Biochemist: The target is a DUF3887 domain-containing protein from Candidatus Marinimicrobia.

Target sequence: MNRSFIRIFLLMLLLTASQSSCKSDRKNSVFTDLAKDYVLLLVDNEYTKAENLFGSPMRGKMKKGGLELMWNETVSKFGRFKRMISSREERIDKYTIIYIKCDFEVTKLDIKIIYDNKMKVMDFAFIPGENKVGIGKWIDDLLSFSIS

Starting minibinder: EPFSFLRYSQFYASGNEHYDRALFRLLYGEPDDETVEATVKDMLAVAAENGVTPTEEQIENQRKFAKKMFGLRSDPEGRPEFEKLFERFFLRQ

Predicted structure:
Amino acid sequence: MNRSFIRIFLLMLLLTASQSSCKSDRKNSVFTDLAKDYVLLLVDNEYTKAENLFGSPMRGKMKKGGLELMWNETVSKFGRFKRMISSREERIDKYTIIYIKCDFEVTKLDIKIIYDNKMKVMDFAFIPGENKVGIGKWIDDLLSFSIS
Amino acid sequence: EPFSFLRYSQFYASGNEHYDRALFRLLYGEPDDETVEATVKDMLAVAAENGVTPTEEQIENQRKFAKKMFGLRSDPEGRPEFEKLFERFFLRQ
């Protein structure tokens, strides 16, 4: 039995039982539920448990303590995590990308989590909500580039 | 440096589906012709959304660029050039 799935299920069940809310066709994938649990592990400073969700390439790139450092720097810049606002899922090739919009004290951040087809975290990012005014410029720069 | 992709992932925030797919394919996609064509198609979709219609020569240069990036990513000695080009064209500085 996978203890991570049991914990995710128990947390969701607890929230549902206490609110007695009507479940109106919410179609959360397993990946969305896993991603929300990953965020909660970071919020709860459970970095070892979060690192256990990494796939092999991610484990090779991430030094011990690196996840904690990245999270602490994010919290230092943007304040404490407040809540998850919304989520969406995208599939690209064999990978699943989950975006969780999160409210922090200073701003909103998207937490982007990439899963392989074995439900392991292959990458993630904390993305400020600012949009890039430079996409048009990026297009011009890229299209003017010539490989001789 | 063990954080280079994670650092770059933290700083690219587009919200543009085609831009994000192109970046994703360059970082994680299979280095084959199908992925090259998918990457170029996404780049062209971003251009079209911004009112740019590339010439056939520009489209072919993008195909060559994508193939070059996959080659650099696959070669340990190519990694520094891959990161330099990726940073130049896909990340803010």
């Amino acid at each position: 039995m996978n203890r991570s799935f049991i914990r995710i299920f128990l947390l969701m069940l607890l929230l549902t039982a206490s609110q007695s809310s009507c479940k109106s066709d919410r179609k959360n994938s397993v990946f969305t539920d896993l991603a929300k649990d990953y965020v909660l592990l970071l919020v709860d400073n459970e970095y070892t448990k979060a690192e256990n969700l990494f796939g092999s390439p991610m484990r090779g790139k991430m030094k011990k303590g690196g996840l904690e450092l990245m999270w602490n720097e994010t919290v230092s810049k943007f304040g404490r995590f407040k809540r998850m606002i919304s989520s969406r899922e995208e599939r690209i090739d064999k990978y699943t990308i989950i975006y969780i919009k999160c409210d922090f004290e200073v701003t909103k951040l998207d937490i982007k989590i990439i899963y392989d087809n074995k439900m392991k975290v292959m990458d993630f990012a904390f993305i400020p909500g600012e949009n890039k005014v430079g996409i048009g410029k990026w297009i011009d720069d890229l299209l003017s580039f010539s490989i001789s | 440096e063990p954080f280079s992709f994670l650092r770059y992932s933290q700083f690219y925030a587009s919200g543009n589906e085609h831009y994000d797919r192109a970046l994703f394919r360059l970082l994680y996609g299979e280095p084959d012709d199908e992925t090259v064509e998918a990457t170029v198609k996404d780049m062209l979709a971003v251009a079209a959304e911004n009112g740019v219609t590339p010439t056939e020569e520009q489209i072919e240069n993008q195909r060559k660029f994508a193939k070059k990036m996959f080659g650099l990513r696959s070669d340990p000695e190519g990694r520094p050039e891959f990161e330099k080009l990726f940073e130049r064209f896909f990340l803010r500085q």

Structural biologist: The structures and binding effects here are all computed, not measured, and may be mistaken.

Biochemist: What does E17I/R25V/R88N do to the binder?

Structural biologist: E17 sits near the target's like-charged E90, R25 forms a salt bridge with target D93, and R88 grazes target F145. The mutant is a predicted loss, with no reliable placement on the target. Breaking the salt bridge may outweigh any relief from repulsion, but the edits can't be separated.

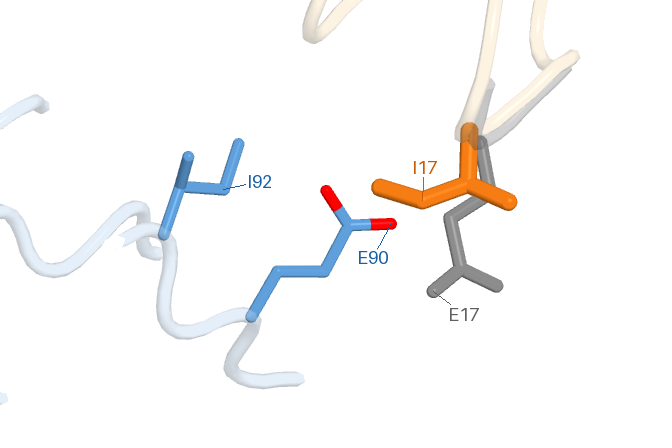
E17I beside target E90 and I92, with the old side chain gray, the new one orange and target residues blue. Each close-up shows one of several predicted models, with close polar atoms joined by dashes; some don't hold up in repeat predictions, and the text doesn't count them.

Biochemist: Back on the parent, what about F3E?

Structural biologist: This loop residue only brushes target K61. Predicted binding is essentially unchanged, so the parent stays. E3 finds no lasting partner, suggesting that the ring contributes little.

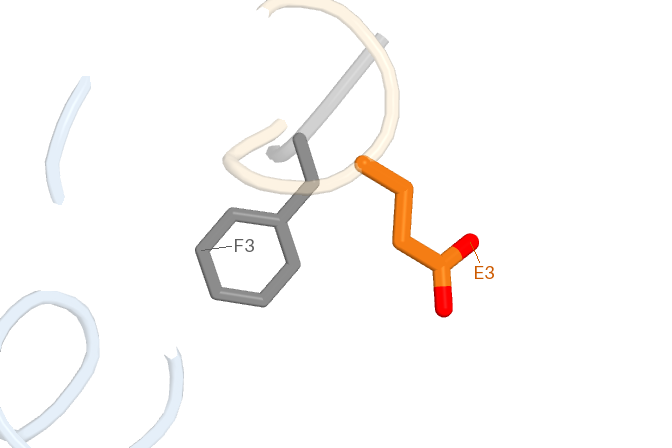
F3E, with the old binder overlaid on the new pose and no target residue near enough to draw.

Biochemist: And removing a hydroxyl with Y12F?

Structural biologist: Y12, in the same loop, lightly touches target K112 and I127. The edit is computed to be neutral and isn't kept. F12 rests against K112, so the hydroxyl appears dispensable.

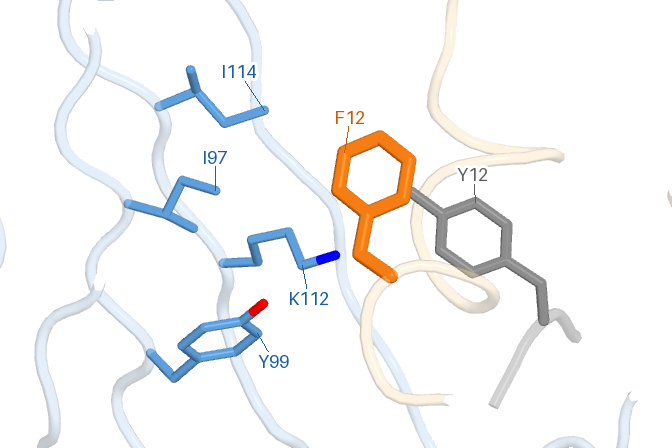
Y12F among target I97, Y99, K112 and I114, with the old binder overlaid on the new pose.

Biochemist: How about the same swap in helix 1, Y28F?

Structural biologist: Y28 lies against target I114 and D123 and hydrogen-bonds to D123. This is expected to be a weaker binder, and its position becomes uncertain. Only the hydroxyl is removed, so its bond to the carboxylate probably helps anchor the helix.

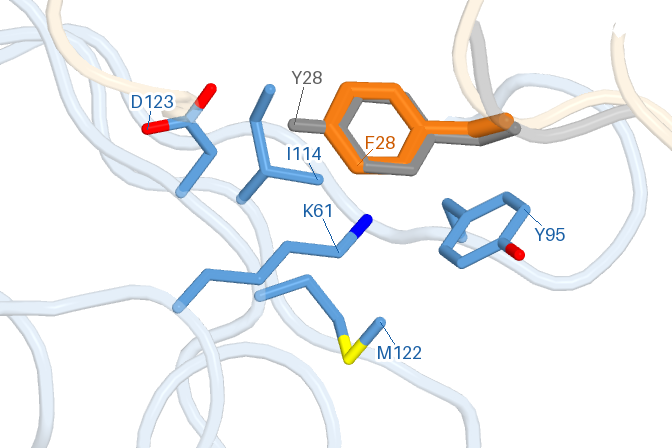
Y28F with target K61, Y95, I114, M122 and D123.

Biochemist: What happens with F3T/R25H/M43L/F65M?

Structural biologist: On the target, F3 skims K61, R25 pairs with D93, M43 in helix 2 touches L142, and F65 in helix 3 covers L142 and F145. The prediction hardly moves, and the parent stands. T3 grazes target E73, H25 hydrogen-bonds to D93, L43 meets W138, and M65 touches F145 and I147. Comparable contacts seem to replace the old ones.

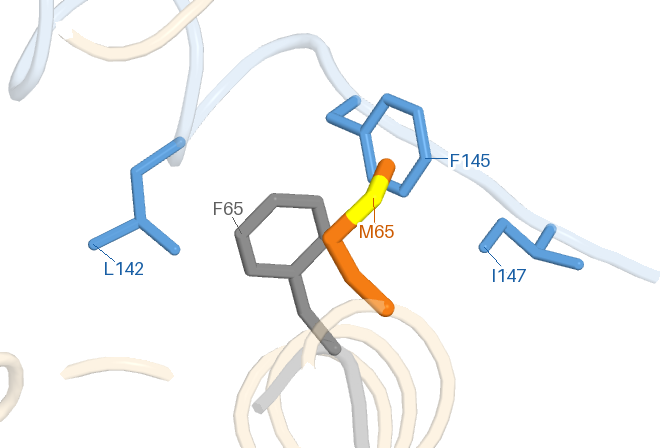
F65M against target L142, F145 and I147.

Biochemist: And R21F/N50H/Q62H/F89W?

Structural biologist: R21 forms a salt bridge with target E90 and touches I92, while N50 meets target I139. Q62 contacts target L142 and L143, hydrogen-bonding to the L142 backbone. F89, in helix 4, lies against target D141, L142 and F145, its backbone bonded to W138. The set is predicted to diminish binding, and no dependable pose emerges. The missing salt bridge or crowding by tryptophan could be responsible.

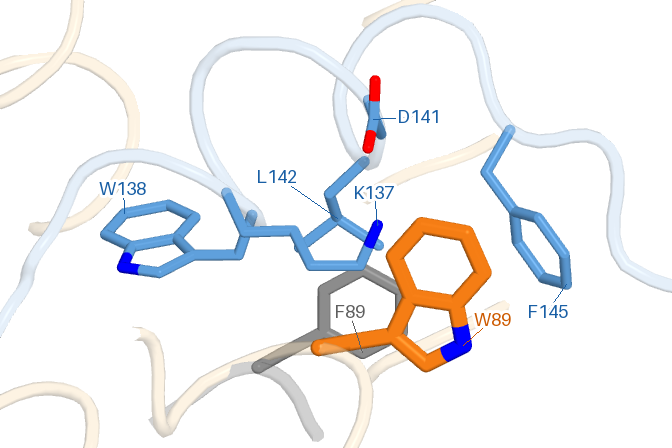
F89W with target K137, W138, D141, L142 and F145.

Biochemist: What of P2D/N50Y?

Structural biologist: P2 has a glancing contact with target K61, and N50 in helix 2 touches target I139. There is no appreciable predicted change, so neither is retained. D2 has no regular partner, while Y50 spreads over target I135, G136 and I139. Binder L6 loses target M70, perhaps offsetting that coverage.

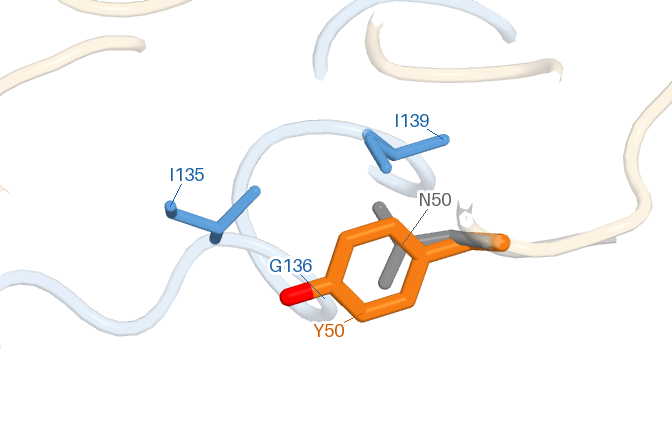
N50Y beside target I135, G136 and I139, with the old binder overlaid on the new pose.

Biochemist: How does E17K/F24Y/V52A/K68Q fare?

Structural biologist: E17 neighbors target E90, and F24 in helix 1 nestles among target I92, Y95, I97 and I114. V52 touches target I139, and K68 target I147. The combination is computed to be unfavorable, with no well-defined complex. A hydroxyl might fit poorly in that greasy patch, or the shorter side chains at 52 and 68 might give up useful contact.

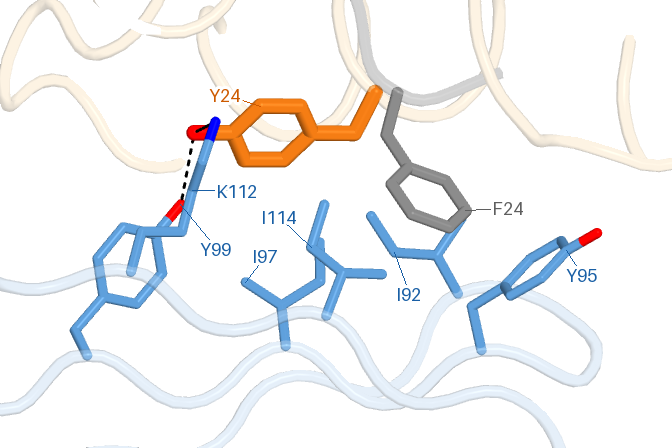
F24Y among target I92, Y95, I97, Y99, K112 and I114.

Biochemist: What about F5Y/S9N/E17P?

Structural biologist: In the opening loop, F5 grazes target K61, and S9 skims target D123, F124, A125 and I127. E17 is the acid near target E90. This is a predicted gain and becomes the parent. Y5 settles against K61, and N9 touches A125 and hydrogen-bonds to D123 and the F124 backbone. P17 has no steady contact but removes the repulsion. Any of these could help, although the earlier mutants that removed E17 alongside other edits were predicted losses.

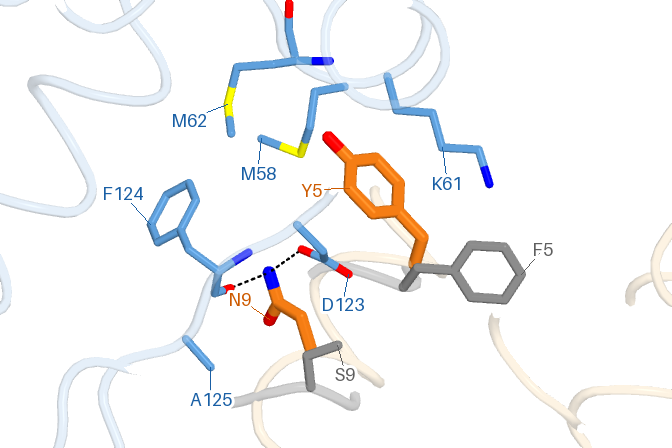
S9N and F5Y with target M58, K61, M62, D123, F124 and A125.

Biochemist: On that parent, what does Q62L do?

Structural biologist: Q62, in helix 3, leans on target L142 and L143 and hydrogen-bonds to the L142 backbone. The edit is predicted to boost binding and is carried forward. L62 touches both leucines without that bond, and binder Q58 now reaches L143, though binder N50 and V52 lose target I139. Matching a nonpolar surface apparently matters more here than the hydrogen bond.

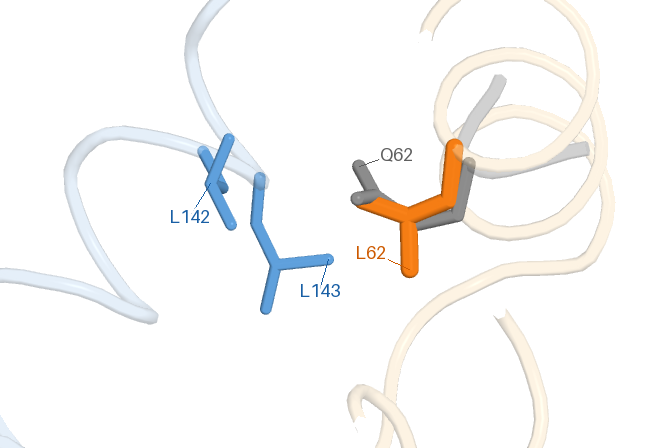
Q62L against target L142 and L143.

Biochemist: And Y5F/F90R?

Structural biologist: Y5 now just brushes target D123, while F90 in helix 4 rests on target W138. A predicted loss follows, so the parent stays. F5 contacts D123, but R90 scarcely reaches W138, and binder N9 loses a hydrogen bond it had with target K112. Arginine may be a poor substitute for a ring beside tryptophan, though the Y5 reversion could also contribute.

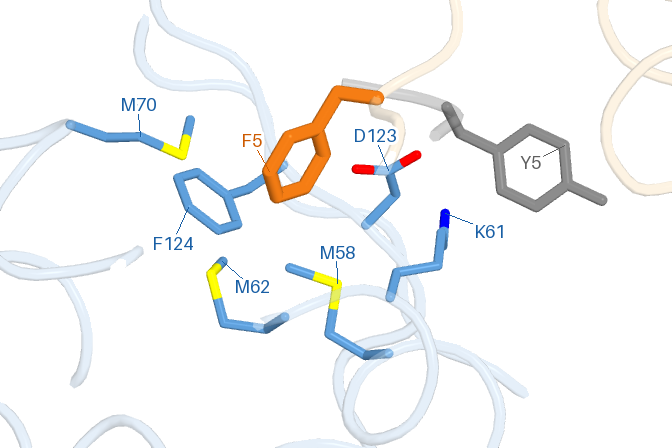
Y5F with target M58, K61, M62, M70, D123 and F124.

Biochemist: What comes of Y12F/A47M?

Structural biologist: In this parent, Y12 touches target Y99, and A47 in helix 2 touches target I139. Predicted binding stays level, and the pair is set aside. F12 meets target K112, and M47 extends across I139, L142 and L143. However, binder M43 loses L142 and V46 loses I139, so methionine may just redistribute contact.

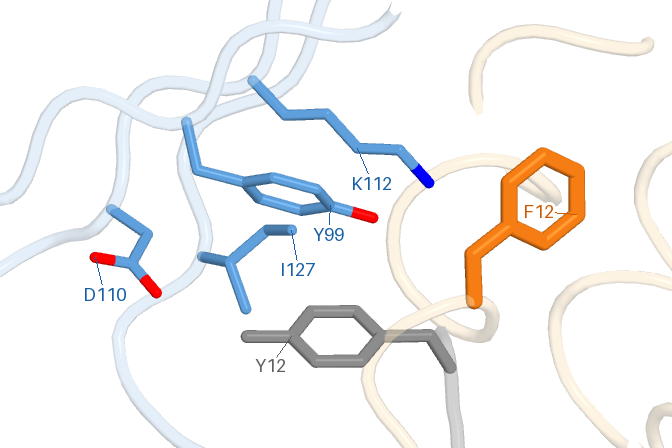
Y12F with target Y99, D110, K112 and I127.

Biochemist: How about Y28V?

Structural biologist: Y28 contacts target I114, M122 and D123, hydrogen-bonding to D123 and, through its backbone, to target Y95. The mutant is expected to be a much weaker binder. V28 keeps the backbone bond and touches Y95 but reaches none of the others. Taken with Y28F, this suggests the site needs tyrosine's length and hydroxyl.

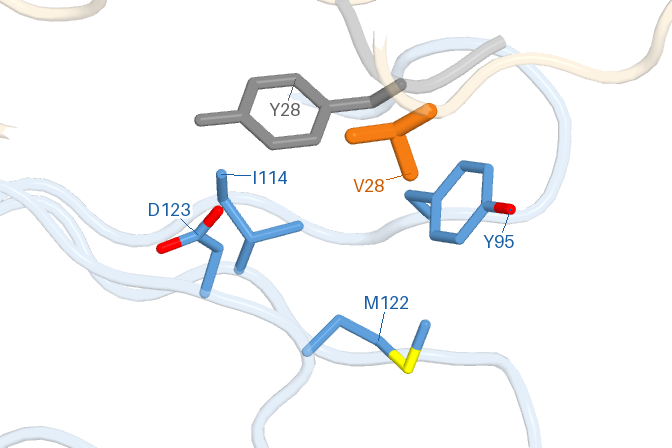
Y28V with target Y95, I114, M122 and D123.

Biochemist: And Y19F/D20Q, both in helix 1?

Structural biologist: Y19 lies against target V133, I135 and W138, while D20 has no consistent partner. The pair is computed to be favorable, giving a new parent. F19 keeps I135 and W138, and Q20 touches target Y99 and I127 and hydrogen-bonds to K112. The binder also shifts, bringing its F11 onto target F78 and F126 and its Y8 onto target M62. Glutamine's longer reach and this new nonpolar contact plausibly help, but neither edit is tested alone.

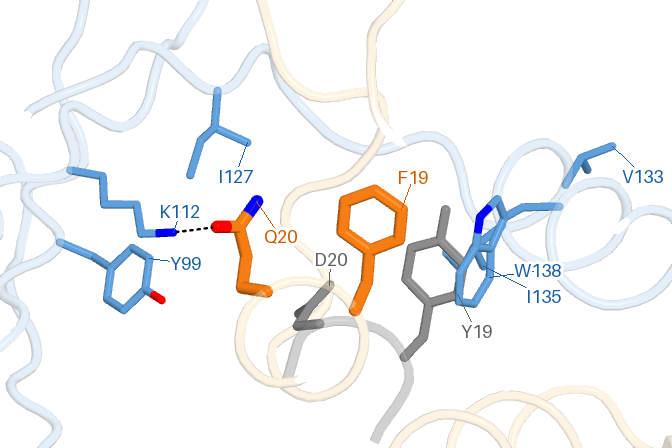
Y19F and D20Q with target Y99, K112, I127, V133, I135 and W138.

Biochemist: From there, what does N9R/G15H/F19T do?

Structural biologist: N9 now hydrogen-bonds to target E73, G15 skims target R88 and I127, and F19 covers target I135 and W138. The result is a large predicted loss. R9 and H15 find no stable partners, and T19 hydrogen-bonds to W138 but gives up I135. The pose moves, pulling binder F11 off target F78 and F126, which may explain much of the drop.

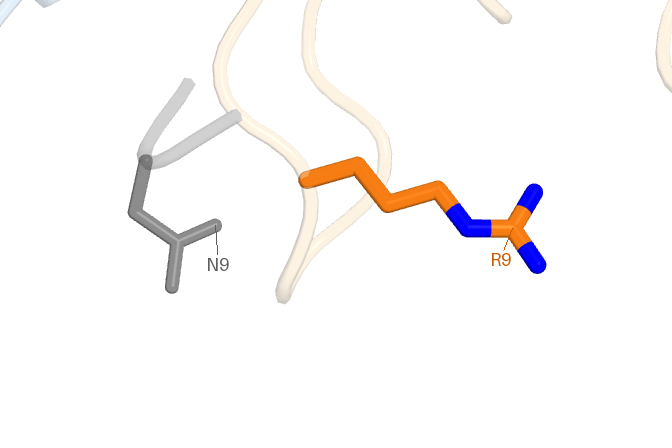
N9R, with the old binder overlaid on the new pose and no target residue near enough to draw.

Biochemist: With the parent unchanged, what about Y8L/F19R/F89L/F90L?

Structural biologist: Y8 touches target K61, M62 and M70, and F19 meets target I135 and W138. F89 contacts target D141, L142 and F145, and F90 rests on W138. These edits are predicted to diminish binding sharply and are dropped. L8 and L90 lose steady contact, L89 loses D141, and R19 keeps its neighbors. The pose shifts, again dislodging binder F11. Leucine probably can't span the surfaces these rings cover, though no single edit can be blamed.

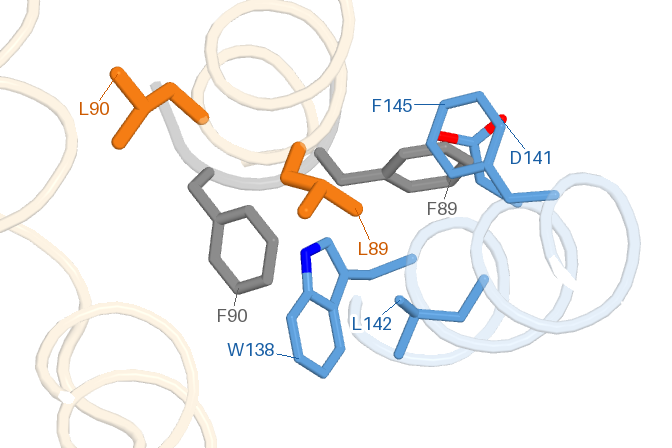
F89L and F90L with target W138, D141, L142 and F145.

Biochemist: How does P2M/P54V/Q58F turn out?

Structural biologist: P2 grazes target K61, while the loop residue P54 and Q58 in helix 3 both touch target L143. It is computed to be strongly unfavorable, so the parent remains. M2 lies against K61 and F58 covers target I139, L142 and L143, but V54 loses contact. The binder moves, and its F11 leaves target F78 and F126. Losing proline's rigidity or adding bulk at 58 might cause that; the new contacts alone don't explain the loss.

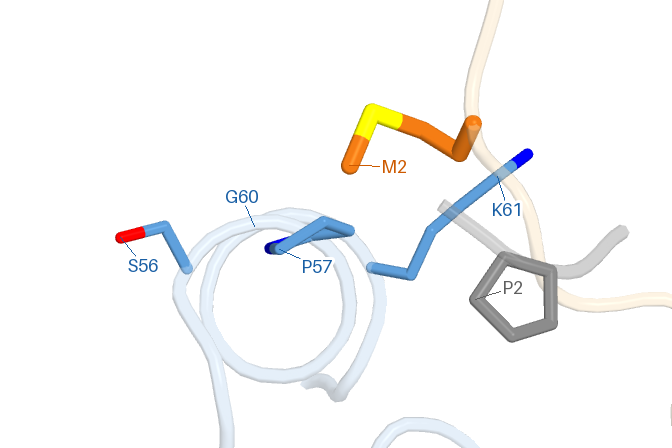
P2M near target S56, P57, G60 and K61, with the old binder overlaid on the new pose.

Biochemist: And Q10H/L23A/F24H/S74A?

Structural biologist: Q10 brushes target F126, and L23 target K112. F24 sits among target I92, Y95, I97 and I114, while S74 in helix 3 has no regular target contact. This is expected to be a stronger binder and is kept. H10 rests on target M70 and forms a backbone-to-backbone hydrogen bond with F126. H24 retains all of phenylalanine's neighbors, and neither alanine holds a contact. Better anchoring of the loop is a plausible cause, though the edits aren't isolated.

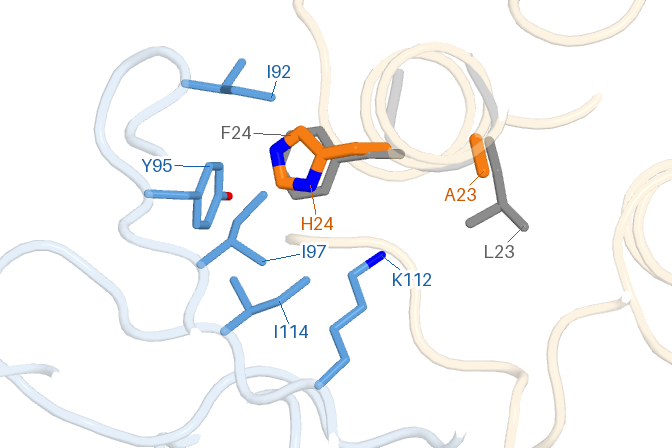
F24H and L23A with target I92, Y95, I97, K112 and I114.

Biochemist: Which design is best overall?

Structural biologist: That last mutant, which combines F5Y/S9N/E17P, Q62L, Y19F/D20Q and Q10H/L23A/F24H/S74A. It is a large predicted gain over the start, with a confidently modelled interface.

Final sequence: EPFSYLRYNHFYASGNPHFQRAAHRLLYGEPDDETVEATVKDMLAVAAENGVTPTEEQIENLRKFAKKMFGLRADPEGRPEFEKLFERFFLRQ

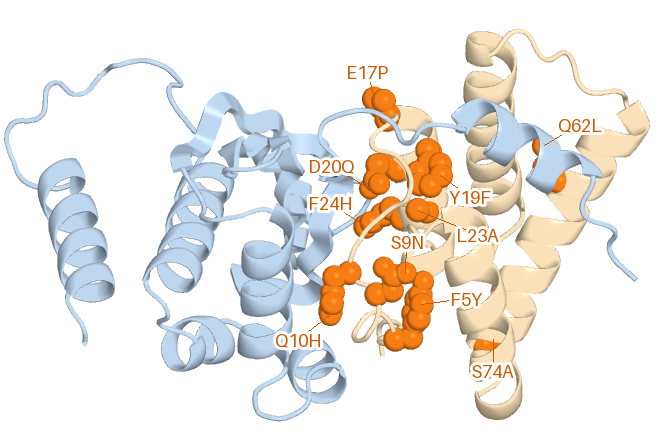
The final complex, with the target pale blue, the binder pale orange and side chains differing from the start as orange spheres.

Biochemist: So what does this target want from a binder?

Structural biologist: The predictions favor a binder loop whose backbone bonds to target F126 through H10 and Y12, with an aromatic F11 against target F78, L109 and F126. In helix 1, they favor polar groups that reach partners: Q20 to target K112, R21 to target E90, and especially Y28 to target D123. A ring at 24, phenylalanine or histidine, suits the patch formed by target I92, Y95, I97 and I114.

The target's helical surface from I135 to L143, with F145 beyond it, appears to want nonpolar side chains: leucine at binder position 62 and rings at 19, 89 and 90. The evidence is clearest for Y28 and L62, where single edits were compared.

The predictions argue against shortening Y28 or removing its hydroxyl and, less certainly, against replacing those rings with smaller or charged residues. Extra bulk is no guarantee either: it brings no predicted gain in the mutants enlarging 47 or 50, and each mutant that dislodges F11 is a large predicted loss.